Client: What is the target?

Consultant: An SCP2 sterol-binding domain-containing protein from Clostridia, possibly just one domain of it. The site lies mainly on strands and neighbouring loops, with acidic, polar and hydrophobic side chains.

Client: The target sequence is: MTYEQVVAKVKAKFADADASSIEGTQAIQINLEGKNVEGIFYIEAKDGKVNVEPYDYHDNWATVTIAPTNLLKILDGKLDPAAAYAADKVVINGSADAVMRILKLAK

The starting binder, a nanobody numbered sequentially along its chain, is: DVQLVESGGGVVQPGGSLRLSCVASGYTVSRLAVGWYRQAPGKEREKVAHIYSYGETTYADSAKGRFTISRDESKNTVYLQMNSLRPEDTAAYYCRAYFMDDTDSYWGQGTLVTVSS

Predicted structure:
């Protein structure tokens, strides 16, 4: 799986997401760290919508370092984020609450 | 495969400092999650600090404010700077490297740190 394929899959998970419960603009940066895949992208909740773009973000609420497979499992509801954090499979710098609020918007 | 060799352990007095080194071979250390673990006699092995490929670091509560993990890519080496050492820091210290999407880990043989008067 390539970086571009990972970003495309993440975009698909948020394509119909409803971010109306999110106040203002909240964003997290995802740093992909896997054996065969590295790269960054951001997930931004703004104006009731979620934008996923292959760029770094200024003023993000958190930065998340995670393997692509574990990210997709979390978005598919197949991996509990708290369990992944306890197992050193997710690193969060910044607001863990923002990470959870935004990741829960995935469909 | 990745091989890890630790060094820099020794005997020091309380309040002293040591710098541990973990030299990696077989893979670029900046592409791995790398951590320091320690095991005191009769205790379970415990996490001390980690550094990730993007430079993020995490620390166990017992290490925060006293220990600093860092990386020198030119030497393919990860360091643990340990300051304000206490007798309870006495342990064998192990370097661990892994890919975050893998269940397997690479471990060094360990380096002994003794903190006593």
């Amino acid at each position: 799986m390539t970086y571009e394929q990972v970003v495309a899959k993440v975009k698909a998970k948020f394509a119909d997401a409803d971010a109306s419960s999110i106040e203002g603009t909240q964003a997290i940066q995802i740093n992909l760290e896997g054996k065969n895949v590295e790269g960054i992208f951001y997930i931004e909740a703004k104006d009731g919508k979620v934008n996923v773009e292959p760029y770094d973000y200024h003023d993000n609420w958190a930065t998340v370092t995670i393997a692509p497979t574990n990210l997709l499992k979390i978005l598919d509801g197949k991996l509990d984020p708290a369990a992944a954090y306890a197992a050193d499979k997710v690193v969060i710098n910044g607001s863990a609450d923002a990470v959870m609020r935004i990741l829960k918007l995935a469909k | 495969d990745v091989q890890l060799v630790e060094s820099g352990g020794g005997v020091v007095q309380p309040g002293g400092s040591l710098r541990l080194s973990c030299v990696a071979s077989g893979y670029t250390v900046s592409r791995l999650a790398v951590g320091w673990y320690r095991q005191a006699p009769g205790k379970e092995r415990e996490k001390v600090a980690h550094i990730y490929s993007y430079g993020e670091t995490t620390y166990a509560d017992s290490a925060k404010g006293r220990f600093t993990i860092s990386r020198d890519e030119s030497k393919n080496t990860v360091y643990l700077q340990m300051n304000s050492l206490r007798p309870e820091d006495t342990a064998a210290y192990y370097c661990r490297a892994y890919f975050m999407d893998d269940t397997d880990s690479y471990w060094g043989q360990g380096t002994l740190v003794t903190v006593s008067s």

Consultant: Every structure and outcome here is computed, not measured. Each trial changes the binder and is compared with the template, the best design so far.

Client: How would binding shift with Y52V and S53F, both in CDR2?

Consultant: It is predicted to weaken. Y52 rests against target V91, and S53 hydrogen-bonds to target E33. Valine is shorter and phenylalanine has no hydroxyl, so either could matter, but the variant cannot be placed reliably.

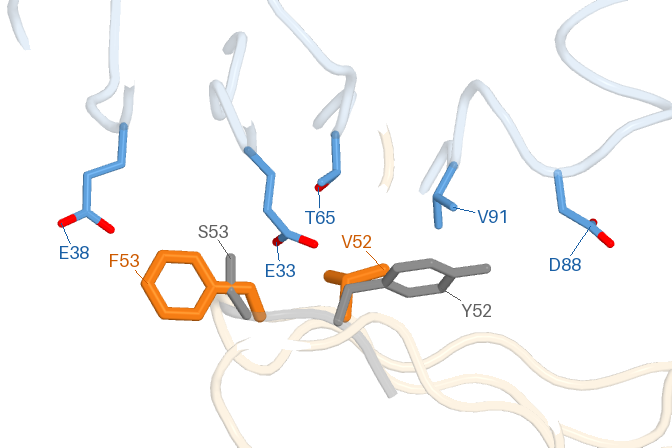
S53F and Y52V near target E33, T65 and V91, with old side chains gray, new ones orange and target residues blue. Only one of the repeated predictions is pictured each time, with dashes for its possible hydrogen bonds; the text follows the consensus of the predictions, so the two can differ.

Client: Any benefit from A33K in CDR1 with M100Q in CDR3?

Consultant: None; the pair is a large predicted liability. Binder A33 makes a backbone hydrogen bond to target E33, while M100 lies against target E33, T65 and K89. Lysine may crowd the site and glutamine may pack less well, though the new pose is uncertain.

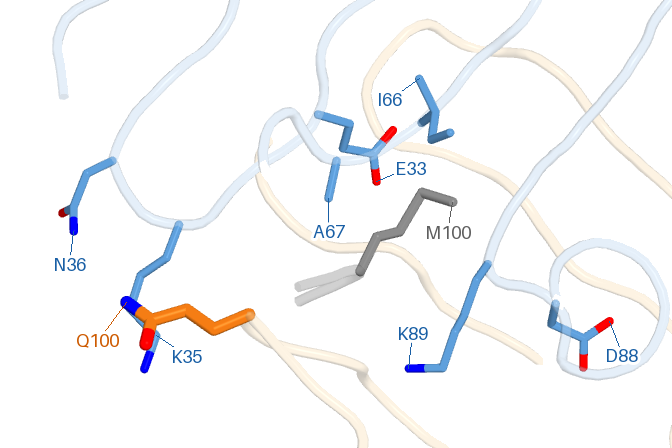
M100Q, laid onto the earlier design's pose, near target E33, A67 and K89.

Client: Judge Y52I with F99I: does binding drop?

Consultant: Yes, sharply, in the prediction. Both aromatic rings go, Y52's from target V91 and F99's, in CDR3, from target K35. No dependable pose emerges, but branched side chains may be poor substitutes for flat rings.

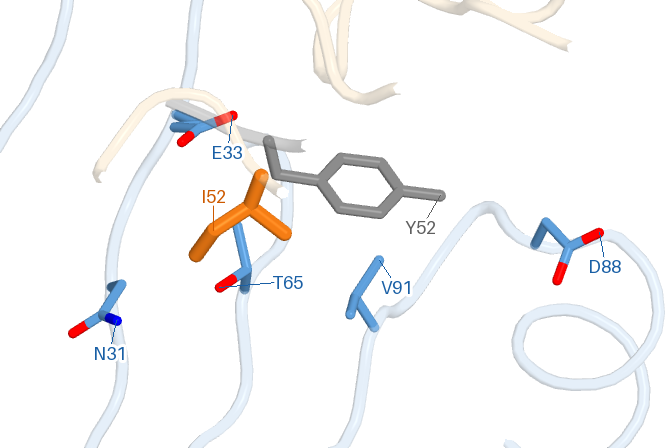
Y52I near target T65 and V91.

Client: Should S53G with D101S bind worse than the template?

Consultant: Yes, it is expected to. Glycine removes the hydroxyl serving target E33. D101, in CDR3, fits against target G34 and A67 and hydrogen-bonds to the backbone of K35, which serine may not reach. The new contacts are unresolved.

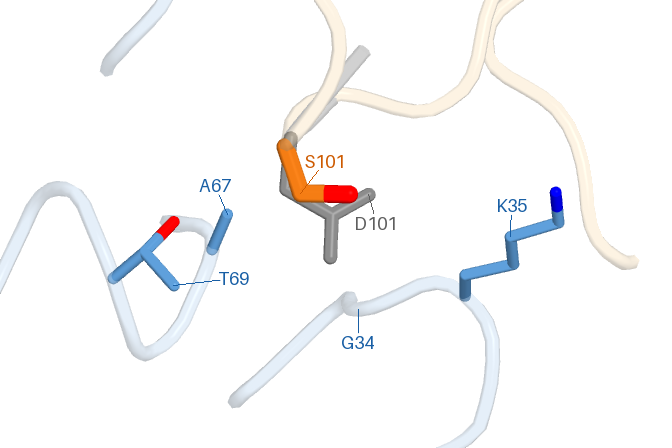
D101S near target G34, K35 and A67.

Client: What happens with A33Y and M100V?

Consultant: Predicted binding weakens greatly. A bulky ring replaces the alanine beside target E33, and valine lacks methionine's reach toward target T65 and K89. Without a trustworthy pose, crowding and lost packing are only guesses.

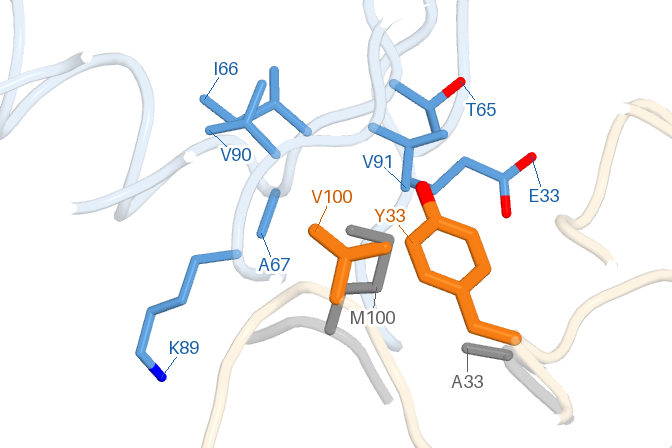
M100V and A33Y near target E33, T65 and K89.

Client: Is anything gained from S53R and Y54R?

Consultant: Yes, a large predicted benefit, and this becomes the template. R53 keeps serine's backbone hydrogen bond to target E33, adds a bond to the backbone of target G34 and forms a salt bridge with target E38. R54 retains tyrosine's packing on target N31 and I40, trading bonds to the target's L32 and G39 backbone for a backbone bond to E33.

Elsewhere, binder Y52 gains target T65, and binder E56 and T57 engage target N93. Binder R31 stops packing against target E38, and E56 loses its bond to T65. Long, positive side chains plausibly suit this acidic patch, but neither arginine can take sole credit.

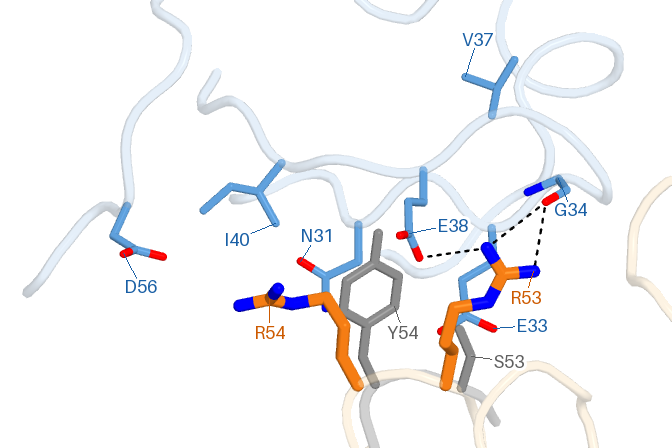
Y54R and S53R near target N31, E33, E38 and I40.

Client: Does binding fall with R53T and E56Q?

Consultant: Yes, it is modelled to fall. Threonine still hydrogen-bonds to target E33 but loses arginine's links to target G34 and E38. In CDR2, E56 lies against target T63 and N93, whereas Q56 only grazes them. The missing salt bridge is a plausible cause.

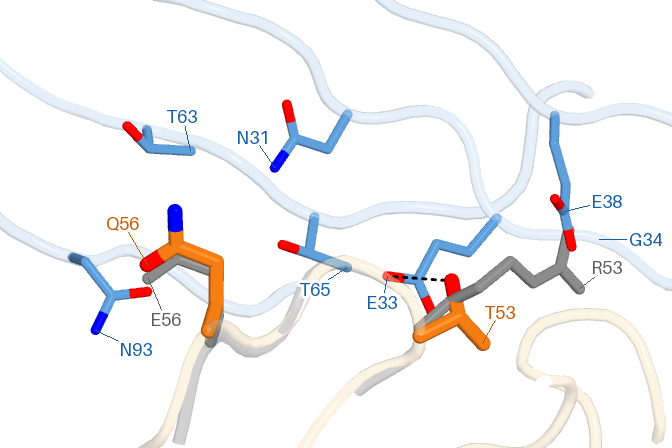
R53T and E56Q near target E33, E38, T63 and N93.

Client: Would Y52S with D101L bind worse than the template?

Consultant: Yes, far worse, by prediction. Serine gives up the ring covering target T65 and V91, and leucine's side chain cannot hydrogen-bond to the backbone of target K35. The model finds no convincing placement.

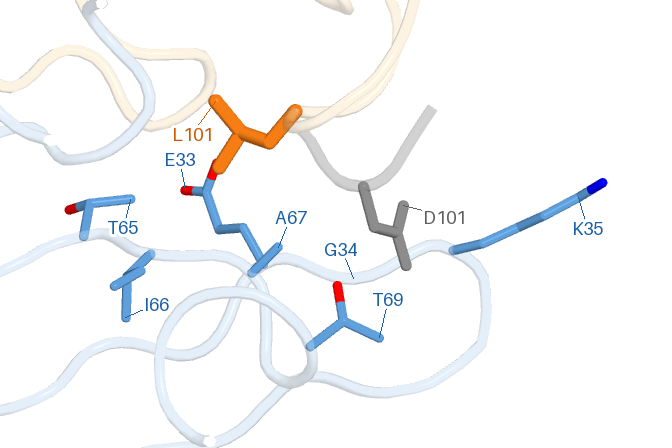
D101L near target G34, K35 and A67.

Client: How does binding respond to R31H in CDR1 with E56Q?

Consultant: It is predicted to strengthen, so both changes enter the template. Binder H31 gives up arginine's salt bridge with target E38 and makes no lasting contact. Q56 packs against target T63 and N93 as glutamate did. Meanwhile, binder R53 gains a salt bridge and another hydrogen bond with target E33.

Perhaps R53 settles better without a second arginine at E38, or removing glutamate's charge helps near an acidic surface. Since E56Q appears in both a loss and a gain, its own effect remains open.

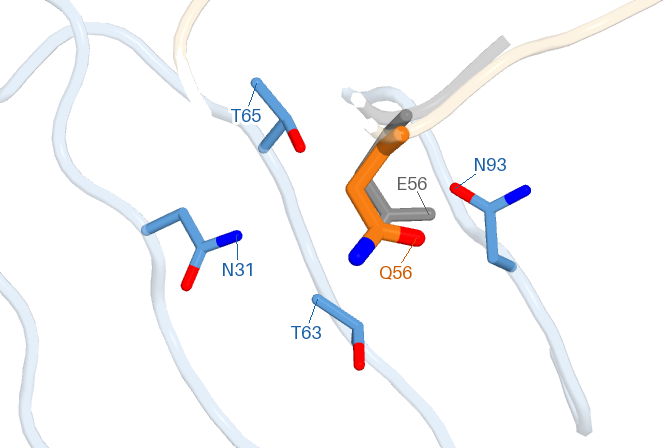
E56Q near target T63 and N93.

Client: Any advantage in R53G with D102K?

Consultant: No, a heavy predicted cost. Glycine cannot make R53's salt bridges to target E33 and E38. D102, in CDR3, only brushes target K35, but lysine there could bring like charges together. The variant's arrangement is unclear.

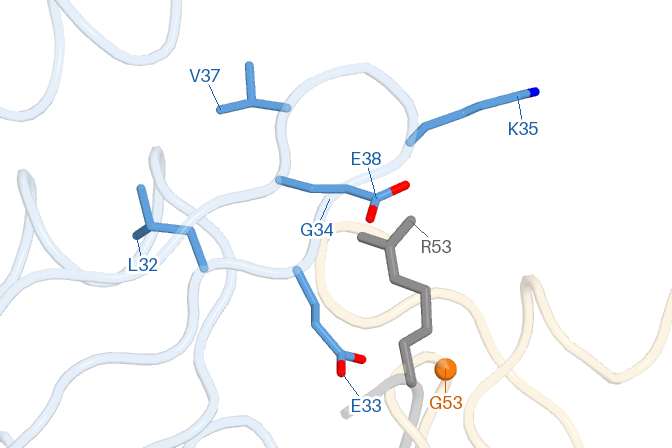
R53G near target E33, G34 and E38.

Client: Assess D101E with D102Y: does binding decline?

Consultant: Yes, steeply, according to the model. E101 keeps aspartate's contacts with target G34 and A67 and its bond to the K35 backbone, but no longer packs against K35. Y102 now does, where D102 scarcely reached. These modest differences do not explain so large a loss.

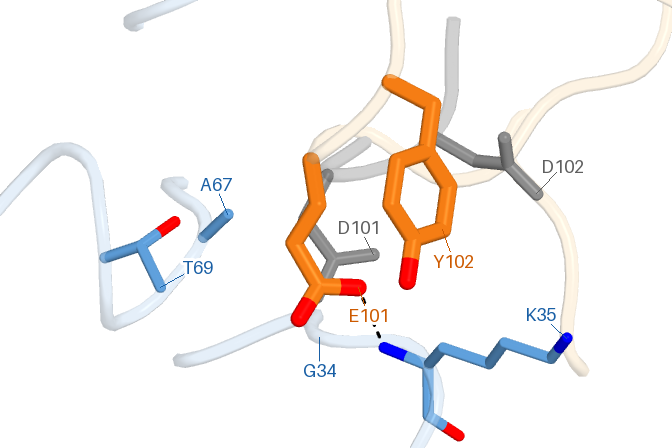
D101E and D102Y near target G34, K35 and A67.

Client: Should we expect weaker binding from Y52H with Q56H?

Consultant: Yes, the prediction is much weaker. Histidine is smaller and more polar than the tyrosine on target T65 and V91, and less flexible than the glutamine on target T63 and N93. Either might fit those strands poorly, but no pose is secure enough to tell.

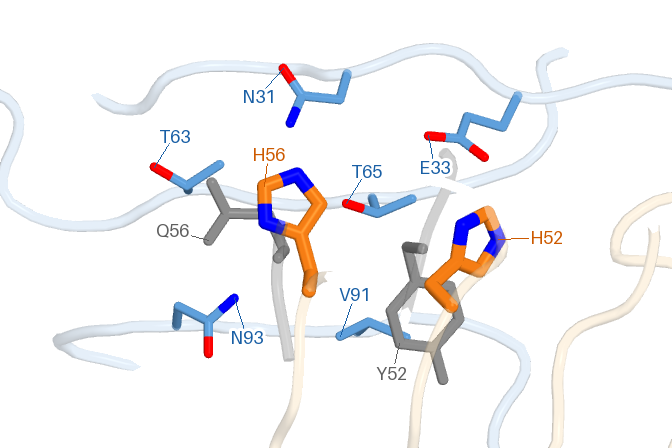
Y52H and Q56H near target T63, T65, V91 and N93.

Client: Which way does binding move with R54Q and D101N?

Consultant: Far down, as computed. In this template, R54 forms a salt bridge with target D56 as well as packing against N31 and I40, and D101 bonds to the target's K35 backbone. Both replacements stay polar but lose their charge, which may matter; their contacts cannot be established.

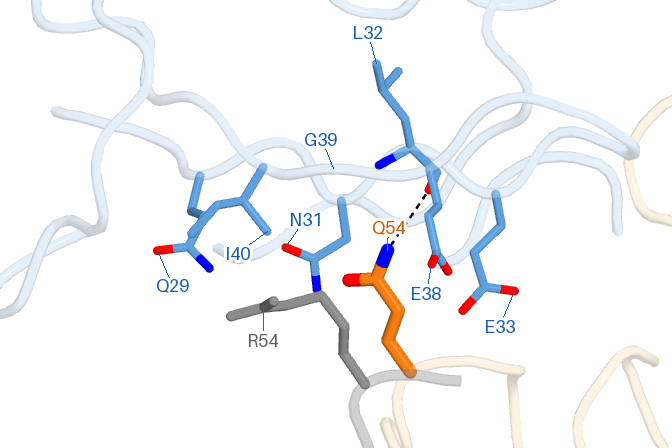
R54Q near target N31, E33 and I40.

Client: Do Y52D and R53M bring any benefit?

Consultant: None; they are predicted to do great harm. Aspartate puts a charge where the ring meets target T65 and V91, and methionine offers length without a charge for target E33 and E38. Both explanations are tentative, as the binder's position is uncertain.

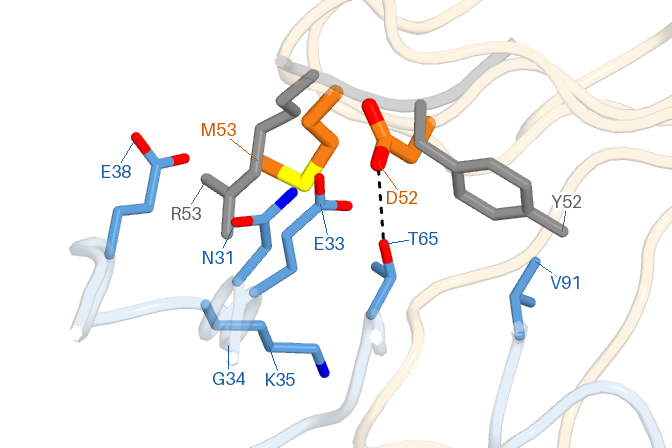
R53M and Y52D near target E33, E38, T65 and V91.

Client: And R53G with R54M: does binding drop?

Consultant: Yes, the predicted drop is large. Both positions keep their backbone bonds to target E33. M54 packs against target N31 and I40, adding E38 and G39, and binder M100 picks up target E33. However, the salt bridges to target E33, E38 and D56 all vanish, suggesting that extra packing cannot replace charge pairing here.

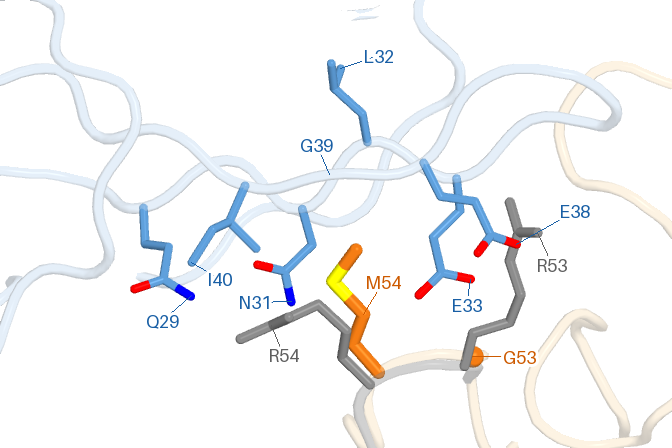
R54M and R53G near target N31, E33, E38 and I40.

Client: Would M100I with D101L fare worse than the template?

Consultant: Yes, its expected binding is far worse. Isoleucine puts a branch in place of the flexible methionine on target T65, and leucine removes the carboxylate beside the target's G34 and K35. That may upset the fit of CDR3, though no reliable pose shows it.

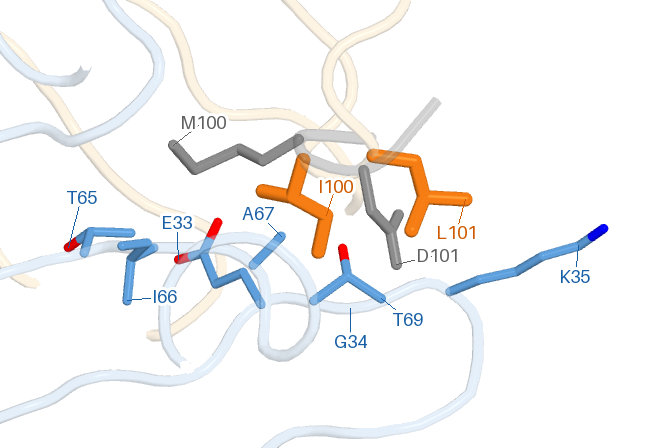
M100I and D101L near target K35, T65 and A67.

Client: Which design is best overall?

Consultant: The one carrying R31H, S53R, Y54R and E56Q. It is predicted to bind far better than the start, with a confidently modelled interface.

Its sequence is: DVQLVESGGGVVQPGGSLRLSCVASGYTVSHLAVGWYRQAPGKEREKVAHIYRRGQTTYADSAKGRFTISRDESKNTVYLQMNSLRPEDTAAYYCRAYFMDDTDSYWGQGTLVTVSS

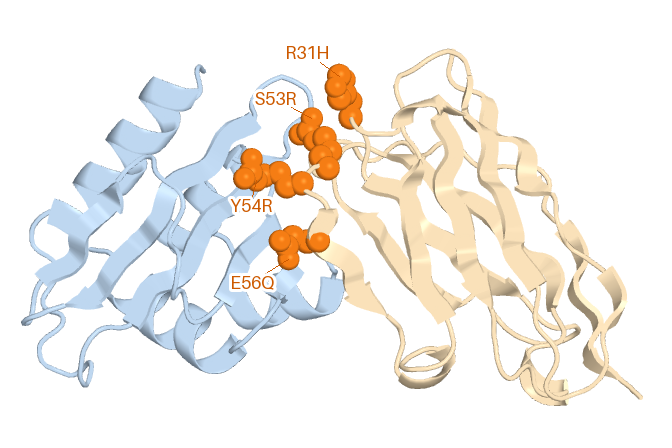
The whole final complex, with the target pale blue, the binder pale orange and side chains that differ from the start as orange spheres.

Client: So what does this target want from a binder?

Consultant: The predictions favor long, positive side chains in CDR2: R53 facing target E33 and E38, and R54 lying over target N31 and I40 while pairing with D56. Beside them, they favor tyrosine at 52 on target T65 and V91, and accommodate glutamine at 56 on target T63 and N93, with binder T57 making a backbone bond to N93. Binder position 31 needs no steady contact.

In CDR3, they favor keeping F99 against target K35, flexible M100 on target T65, and short, acidic D101 at the target's K35 backbone. Framework K47 pairs with target D88, though it is never varied.

They argue against neutralizing the CDR2 arginines, enlarging binder A33, or replacing Y52, M100 or D101, even conservatively. Every trial pairs two changes, so the evidence for any single position is an inference.